# A minibinder against a hydrogenase maturation protease

The target was a bacterial hydrogenase maturation protease, an enzyme that trims the large subunit of nickel-iron hydrogenases. The site was a largely helical, hydrophobic surface bordered by charged side chains and a short loop.

Target sequence: MKTLVLGLGNELYGDDGVGIEVIHELHNDPVIKKLSQHHSLELKASNLTGLKLLDLIADFDVLLIIDTIKSDQPTTGKIRLLDGSELRHIPGPSPHYVSIPQMIELGHQIGLKMPWIVKIIAVEAKNIYQLGEGLTPEMKTSIPHIVRSVTQILEEVLS

Starting binder, 88 residues: MTKEEIYKKIIKVLKIYQPDARDYLDEALKNGIDMKDVIKYLLKEDGDTPRSREILFRFFIAVAYEVIDDPEDREEFIDEVEEVFEEN

Here is the predicted structure of the unmutated complex.
Amino acid sequence: MKTLVLGLGNELYGDDGVGIEVIHELHNDPVIKKLSQHHSLELKASNLTGLKLLDLIADFDVLLIIDTIKSDQPTTGKIRLLDGSELRHIPGPSPHYVSIPQMIELGHQIGLKMPWIVKIIAVEAKNIYQLGEGLTPEMKTSIPHIVRSVTQILEEVLS
Amino acid sequence: MTKEEIYKKIIKVLKIYQPDARDYLDEALKNGIDMKDVIKYLLKEDGDTPRSREILFRFFIAVAYEVIDDPEDREEFIDEVEEVFEEN
């Protein structure tokens, strides 16, 4: 199975950069290095949207997304594991991953091979719509926990 | 649907799948930018490799069948897409 771990976000908007930073940390992670010896595993960070994002995720079997979610009372750095089918019911302004079901459907419609296993690691964050470079101290403190959760999920999905 | 209604509906679908082009597409609605120029803009912005170009072409054909019910109007739009892609 060909697997993509995709960190989505925009580093210019504070904690909206968490997915990007997690991908950076994963490149040096020992569990990832071990998994890469036995699995086709790609790690990518992106702020792409629309059709360019569609091209990025095409031709993979497994897609694991790391992105932010704003909940009513967010606990910065708290993780929720979502299936791709759960994305339609997330309220509020649209994080990057909310459009993934539409992109997968479009990909099938135009004859692309699209992922059939889709998991989202949604990281709770507060102010993801305000300009401000860099993660908050609270989110930075959560990065090791987020990385461990990603590697655990990958070990479960790839087993 | 009138040609104006078709134009507006196409732009709305394009904004869903090309959010980075939203400001341009809003300008197109406001100023009545010709559909061939809209297609050319998107081709230039998003069709920079043979693969992305193919995806964009197939996307425009899918839009035609989703948005345009009348076969004559649909073929006119598809012809415009083909012309832009052949010239660029």

All structures and outcomes here were computed, and none was checked by experiment.

Initially, binder Y17, on helix 1, and the following loop lay against target T49, G50 and L51. Binder helix 4 placed I55, R58 and F59 across target L51, L106, I110 and L112, and R51 beside target D55 and D59. Each round altered the best design so far, called the reference.

## The loop and the face of helix 4

Round 1, P19→A + D46→V, produced a large predicted loss. Binder P19 had rested on target T49 and G50, and binder D46, on helix 3, against target K52. The variant could not be placed reliably. A looser loop or the removal of an acid near lysine could have been responsible.

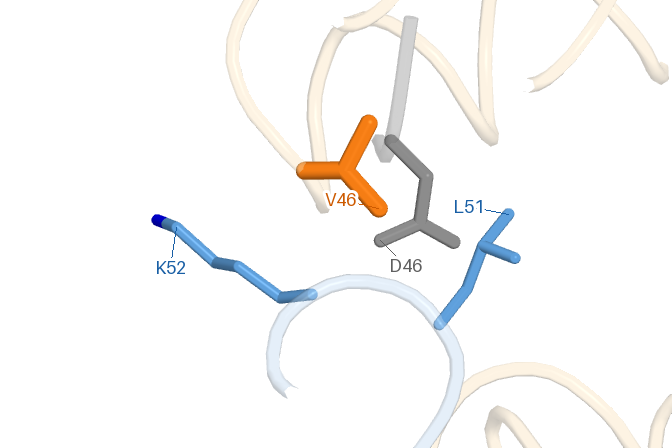
D46→V near target L51 and K52, with the old side chain gray, the new one orange and target residues blue. Only one of the repeated predictions is pictured each time, with dashes for its possible hydrogen bonds; some don't hold up in repeat predictions, and the text doesn't count them.

In round 2, R58→Q + F59→Y also brought a large predicted loss, leaving no dependable docked model. Binder R58 had hydrogen-bonded to the backbone of target I110, while binder F59 lay against target L51 and L106. Glutamine has less reach, and tyrosine may have pushed a hydroxyl between leucines that could not satisfy it.

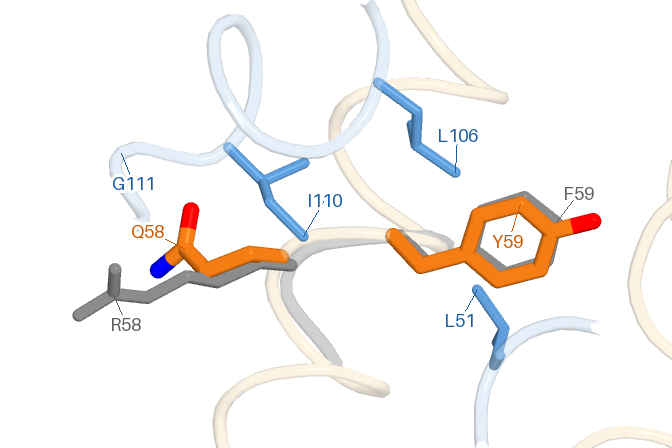
F59→Y + R58→Q with target L51, L106, I110 and G111.

P19→L + S52→N, in round 3, was a heavy predicted loss. Binder S52 had only grazed target D55, whereas the proline had sat on the target loop. No trustworthy arrangement emerged. Proline's stiffness may have mattered, although it was never replaced alone.

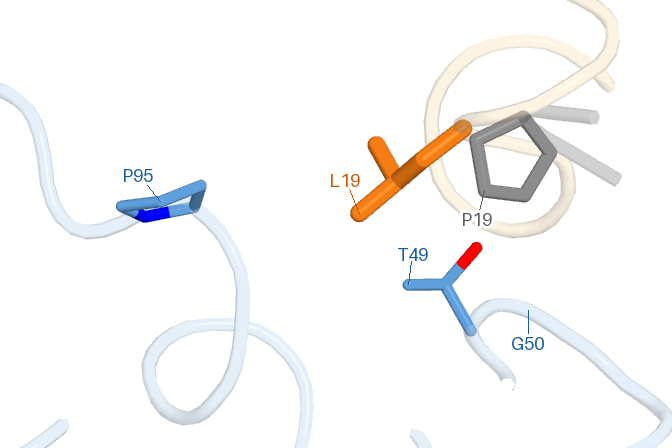
P19→L beside target T49, G50 and P95.

A large predicted loss followed I55→W + R58→F + F59→V in round 4. Binder I55 had fitted against target D55 and L112, where tryptophan may have been too bulky. Phenylalanine could not supply arginine's hydrogen bond, and valine probably fell short of the target leucines. With docking uncertain, these remained guesses.

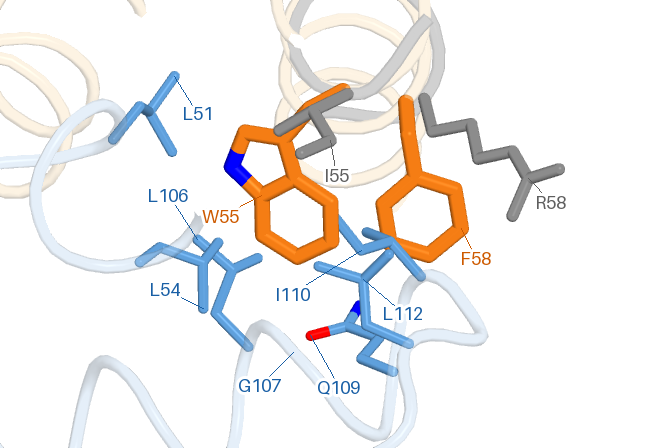
I55→W + R58→F, superimposed on the reference pose, near target L51, L106, I110 and L112.

## The hydrophobic patch and its acidic edge

Round 5 combined I16→S + Y17→M + F59→L for a predicted loss. Binder Y17 had touched target M103 and L106 and shared a backbone hydrogen bond with target L51; methionine kept only L106. Binder L59 still met both target leucines, but S16 gave up a marginal contact with target Q102. Elsewhere, binder Q18 gained a hydrogen bond to the target L51 backbone, and binder D46 drew away from target K52. Removing two aromatic rings plausibly thinned the packing.

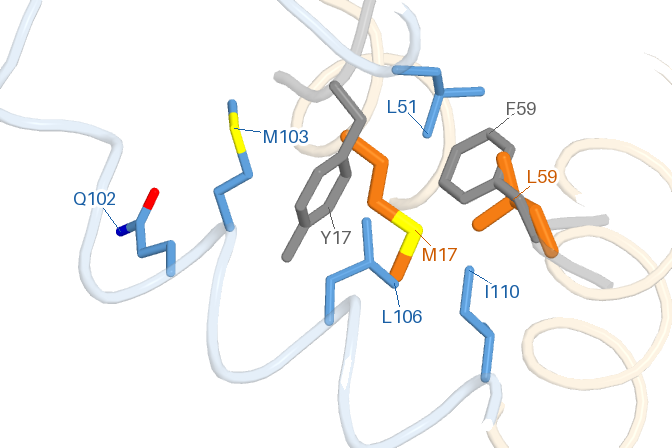
Y17→M + F59→L against target L51, M103 and L106.

Round 6, R51→K + R58→K, gave a predicted loss too. Binder K51 preserved the salt bridges to target D55 and D59. Binder K58 stayed against target I110 but dropped the backbone hydrogen bond. That was the visible difference, though lysine might also have paired less well with the acids.

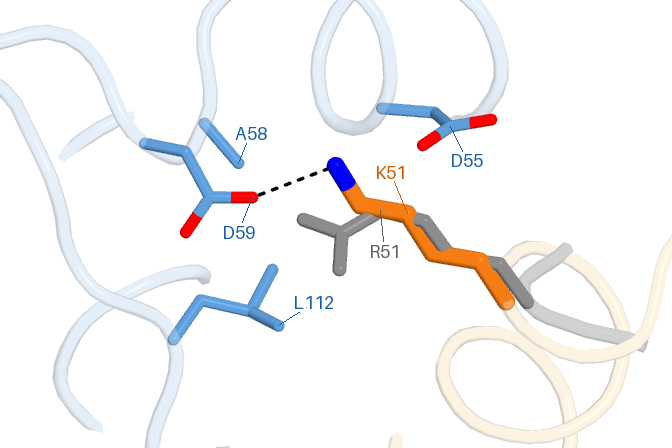
R51→K with target D55, A58, D59 and L112.

With Y17→H + Q18→H + R51→L, round 7 suffered a large predicted loss and had no convincing placement. Binder Y17 and Q18 had both engaged target L51, and histidine offers less hydrophobic surface than tyrosine. Leucine, meanwhile, could not form salt bridges with the target aspartates.

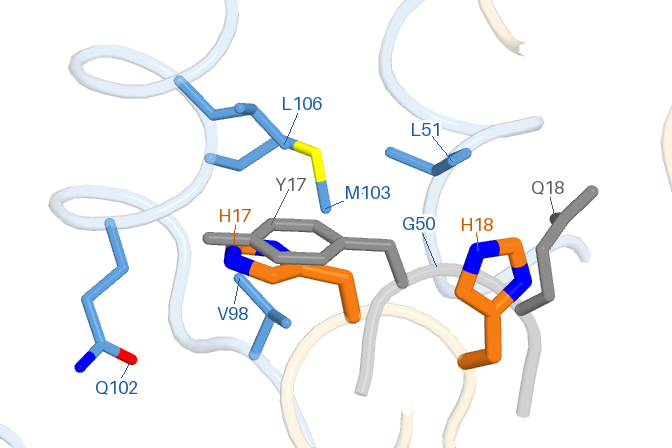
Y17→H + Q18→H near target G50, L51, M103 and L106.

The predicted loss from round 8, Y17→S + R51→Y + F59→I, was likewise large. Two binder rings that had covered target L106 were removed, along with the charge facing the acidic edge. Any of these could explain why the binder's position became uncertain.

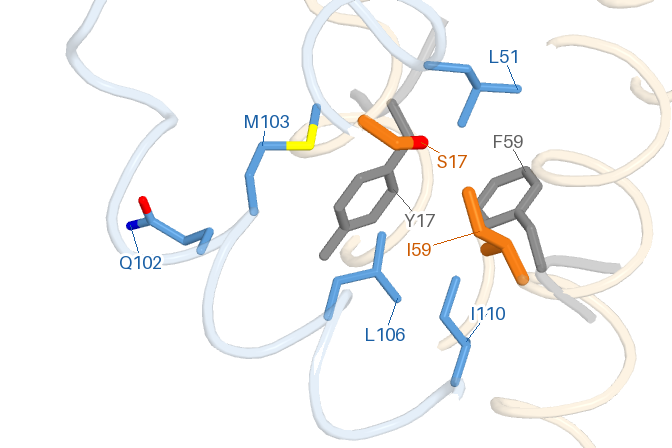
Y17→S + F59→I with target L51, M103, L106 and I110.

Round 9 tried Q18→F + R58→W and returned a steep predicted loss. Flexible polar side chains that had lain on target L51 and I110 became rigid rings, perhaps too large for those positions. The new contacts could not be assigned reliably.

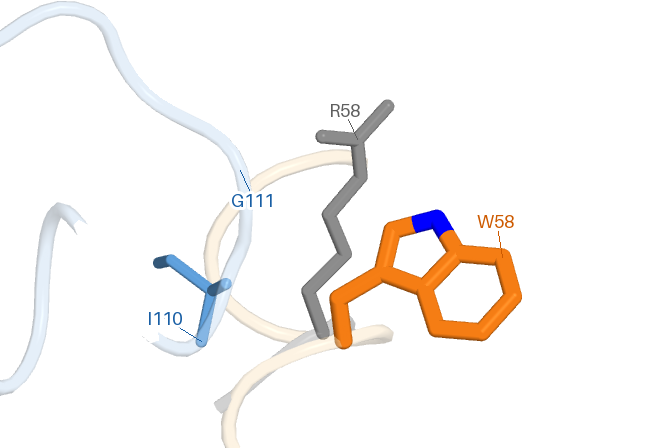
R58→W, overlaid on the reference pose, beside target I110 and G111.

F59→Y + A62→G made round 10 another large predicted loss, without a credible complex. Binder A62 had only brushed target Q109 and I110, so glycine may have acted by weakening helix 4. Both variants with binder Y59 fared badly, consistent with an unwelcome hydroxyl, though neither isolated it.

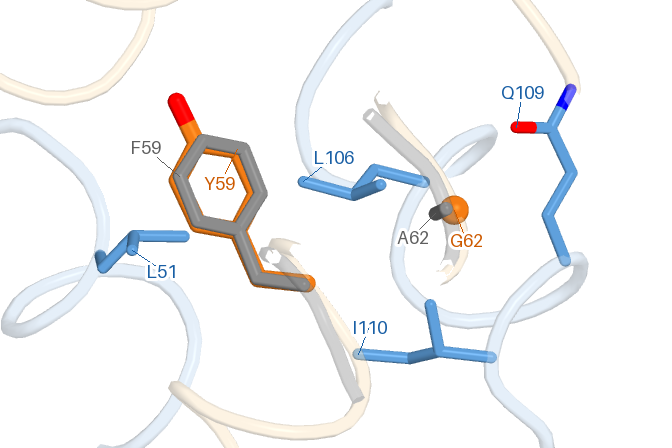
F59→Y + A62→G near target L51, L106, Q109 and I110.

## The periphery and the central contacts

Round 11, E75→Q + E86→A, delivered a predicted gain and became the reference. Neither position, both on binder helix 5, touched the target steadily before or after. Binder Q18 acquired a hydrogen bond to the target L51 backbone, while binder D46 eased off target K52. The same shifts had accompanied the loss in round 5, so contacts did not explain the gain. Reduced negative charge may have helped.

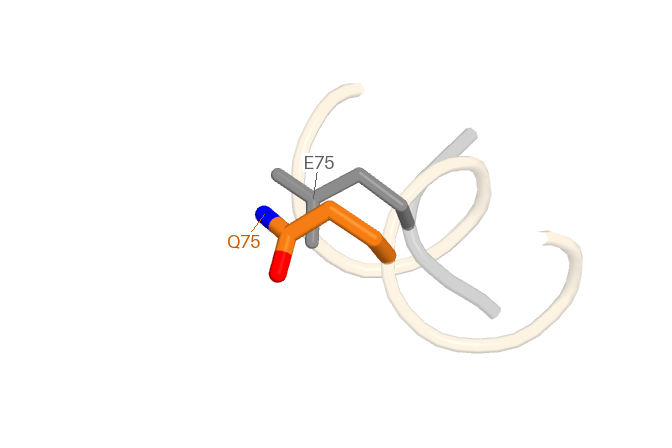
E75→Q, with no target residue near enough to draw.

In round 12, Y17→R + Q18→N caused a large predicted loss. In the new reference, binder Y17 leaned on target L106, a poor partner for a charged group. Asparagine, one carbon shorter than glutamine, may have missed the target L51 backbone. No reliable binding mode remained.

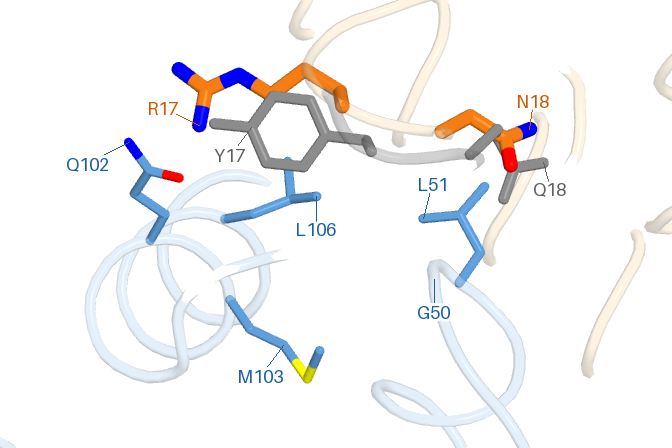
Y17→R + Q18→N beside target L51, Q102, M103 and L106.

Round 13, Y17→W + R51→V, ended in a severe predicted loss and an unresolved placement. Valine could not maintain the salt bridges to target D55 and D59, so whether tryptophan alone would have fitted against target L106 stayed open.

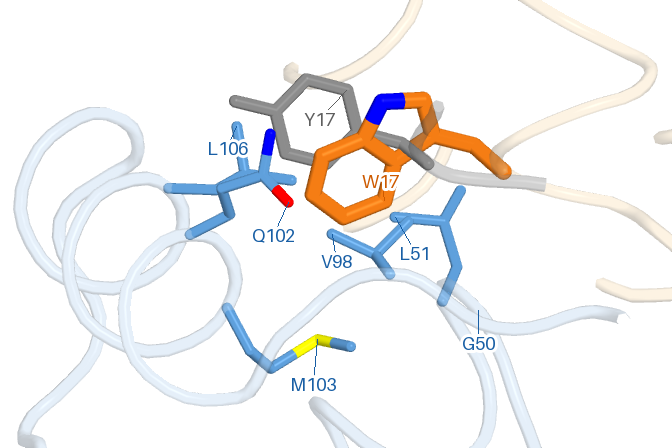
Y17→W among target L51, V98, M103 and L106.

For R51→F + I55→F in round 14, the predicted loss was again large, with docking in doubt. Both original side chains had lain against target D55. Two phenyl rings would probably have crowded that carboxylate while depriving it of a countercharge.

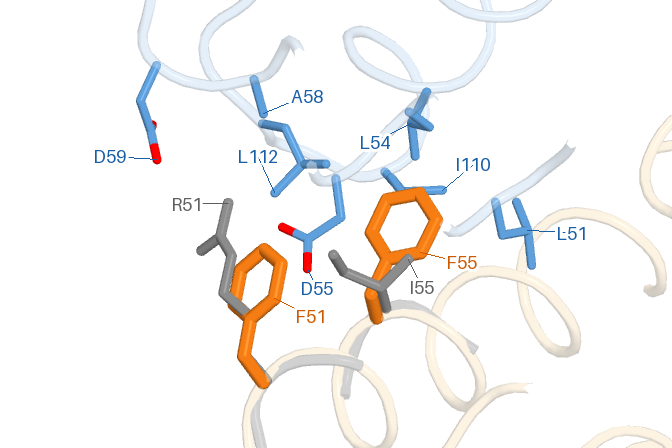
I55→F + R51→F, laid onto the reference pose, near target D55, D59 and L112.

## The rim of the site

Round 15, D46→Y + R58→K + A62→W, yielded a predicted gain, and all three substitutions entered the reference. Binder Y46 packed against target K52, which the aspartate had scarcely reached. Where alanine had just skimmed target I110, binder W62 spread over target L106, Q109 and I110. Binder K58 again touched I110 without the hydrogen bond. Since that lysine also featured in the round 6 loss, the added aromatic surface seemed the likelier benefit, but neither ring was tested alone.

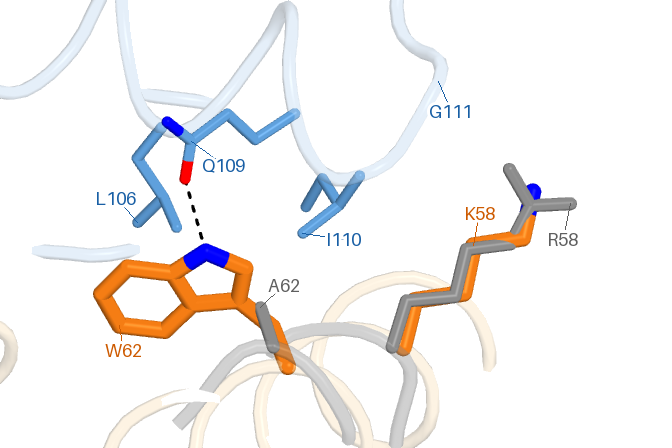
A62→W + R58→K against target L106, Q109, I110 and G111.

K12→Q + A64→G + E66→Q left the prediction essentially unchanged in round 16, and the reference stood. None of these binder positions had held a steady contact, and Q66 only grazed target Q109. Binder Q18 and Y46 lost their packing on target L51 and K52, respectively, suggesting that those contacts were not decisive.

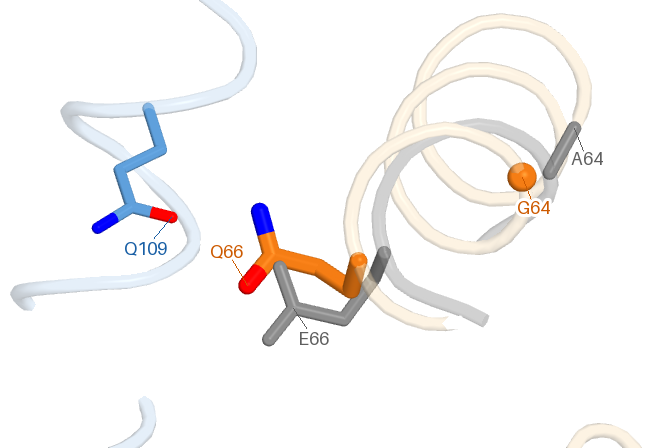
E66→Q + A64→G, shown with target Q109.

Round 17, Y17→L + D20→H + E45→Y, incurred a large predicted loss. Binder L17 kept the backbone bond to target L51 and contact with L106, but traded target Q102 and M103 for V98. Binder H20 lost aspartate's hydrogen bond to target T49, and binder Q18 lost its bond to the target L51 backbone. Binder position 45 remained marginal to target K52. Weaker anchoring of the loop was a plausible cause.

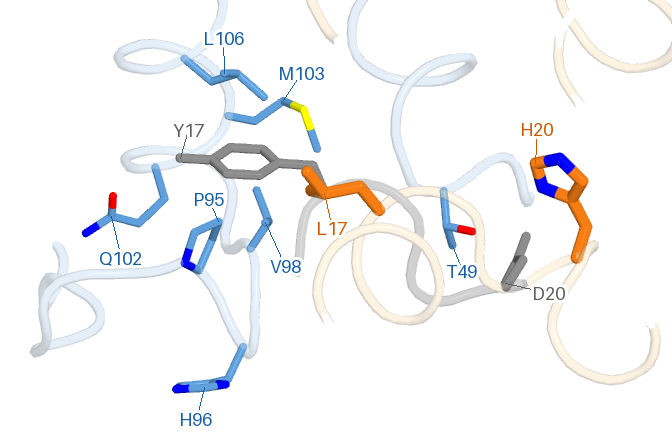
Y17→L + D20→H near target T49, V98, Q102, M103 and L106.

## The whole interface

The best design came from round 15 and carried D46→Y + R58→K + A62→W + E75→Q + E86→A. It was a large predicted gain over the start, with a confidently modelled interface.

Final sequence: MTKEEIYKKIIKVLKIYQPDARDYLDEALKNGIDMKDVIKYLLKEYGDTPRSREILFKFFIWVAYEVIDDPEDRQEFIDEVEEVFAEN

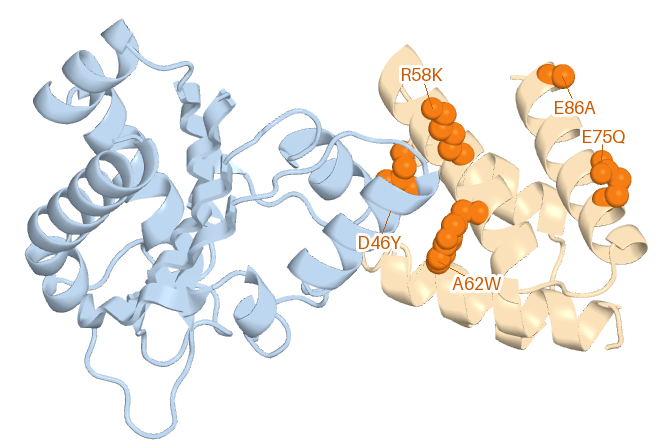
The final complex, with the target pale blue, the binder pale orange and side chains differing from the start as orange spheres.

The predictions favored aromatic cover over target L51, M103, L106 and I110, supplied by binder Y17, F59 and W62, with the compact binder I55 against target L112. They also favored a positive side chain at binder position 51, arginine in the best design, facing target D55 and D59. In the binder loop, they favored keeping P19 between the polar Q18 and D20, which hydrogen-bonded to target L51 and T49. Binder position 58 accommodated a long, basic side chain along target I110, while a tyrosine at 46 and a less acidic helix 5 accompanied gains.

Because substitutions always came in groups, these assignments remained inferences. The predictions disfavored combinations that removed the charge at binder position 51, replaced Y17, shrank or hydroxylated F59, disturbed the loop, or put rings at 55 or 58. Added bulk fared best at binder positions 46 and 62, where small side chains had hardly reached the target.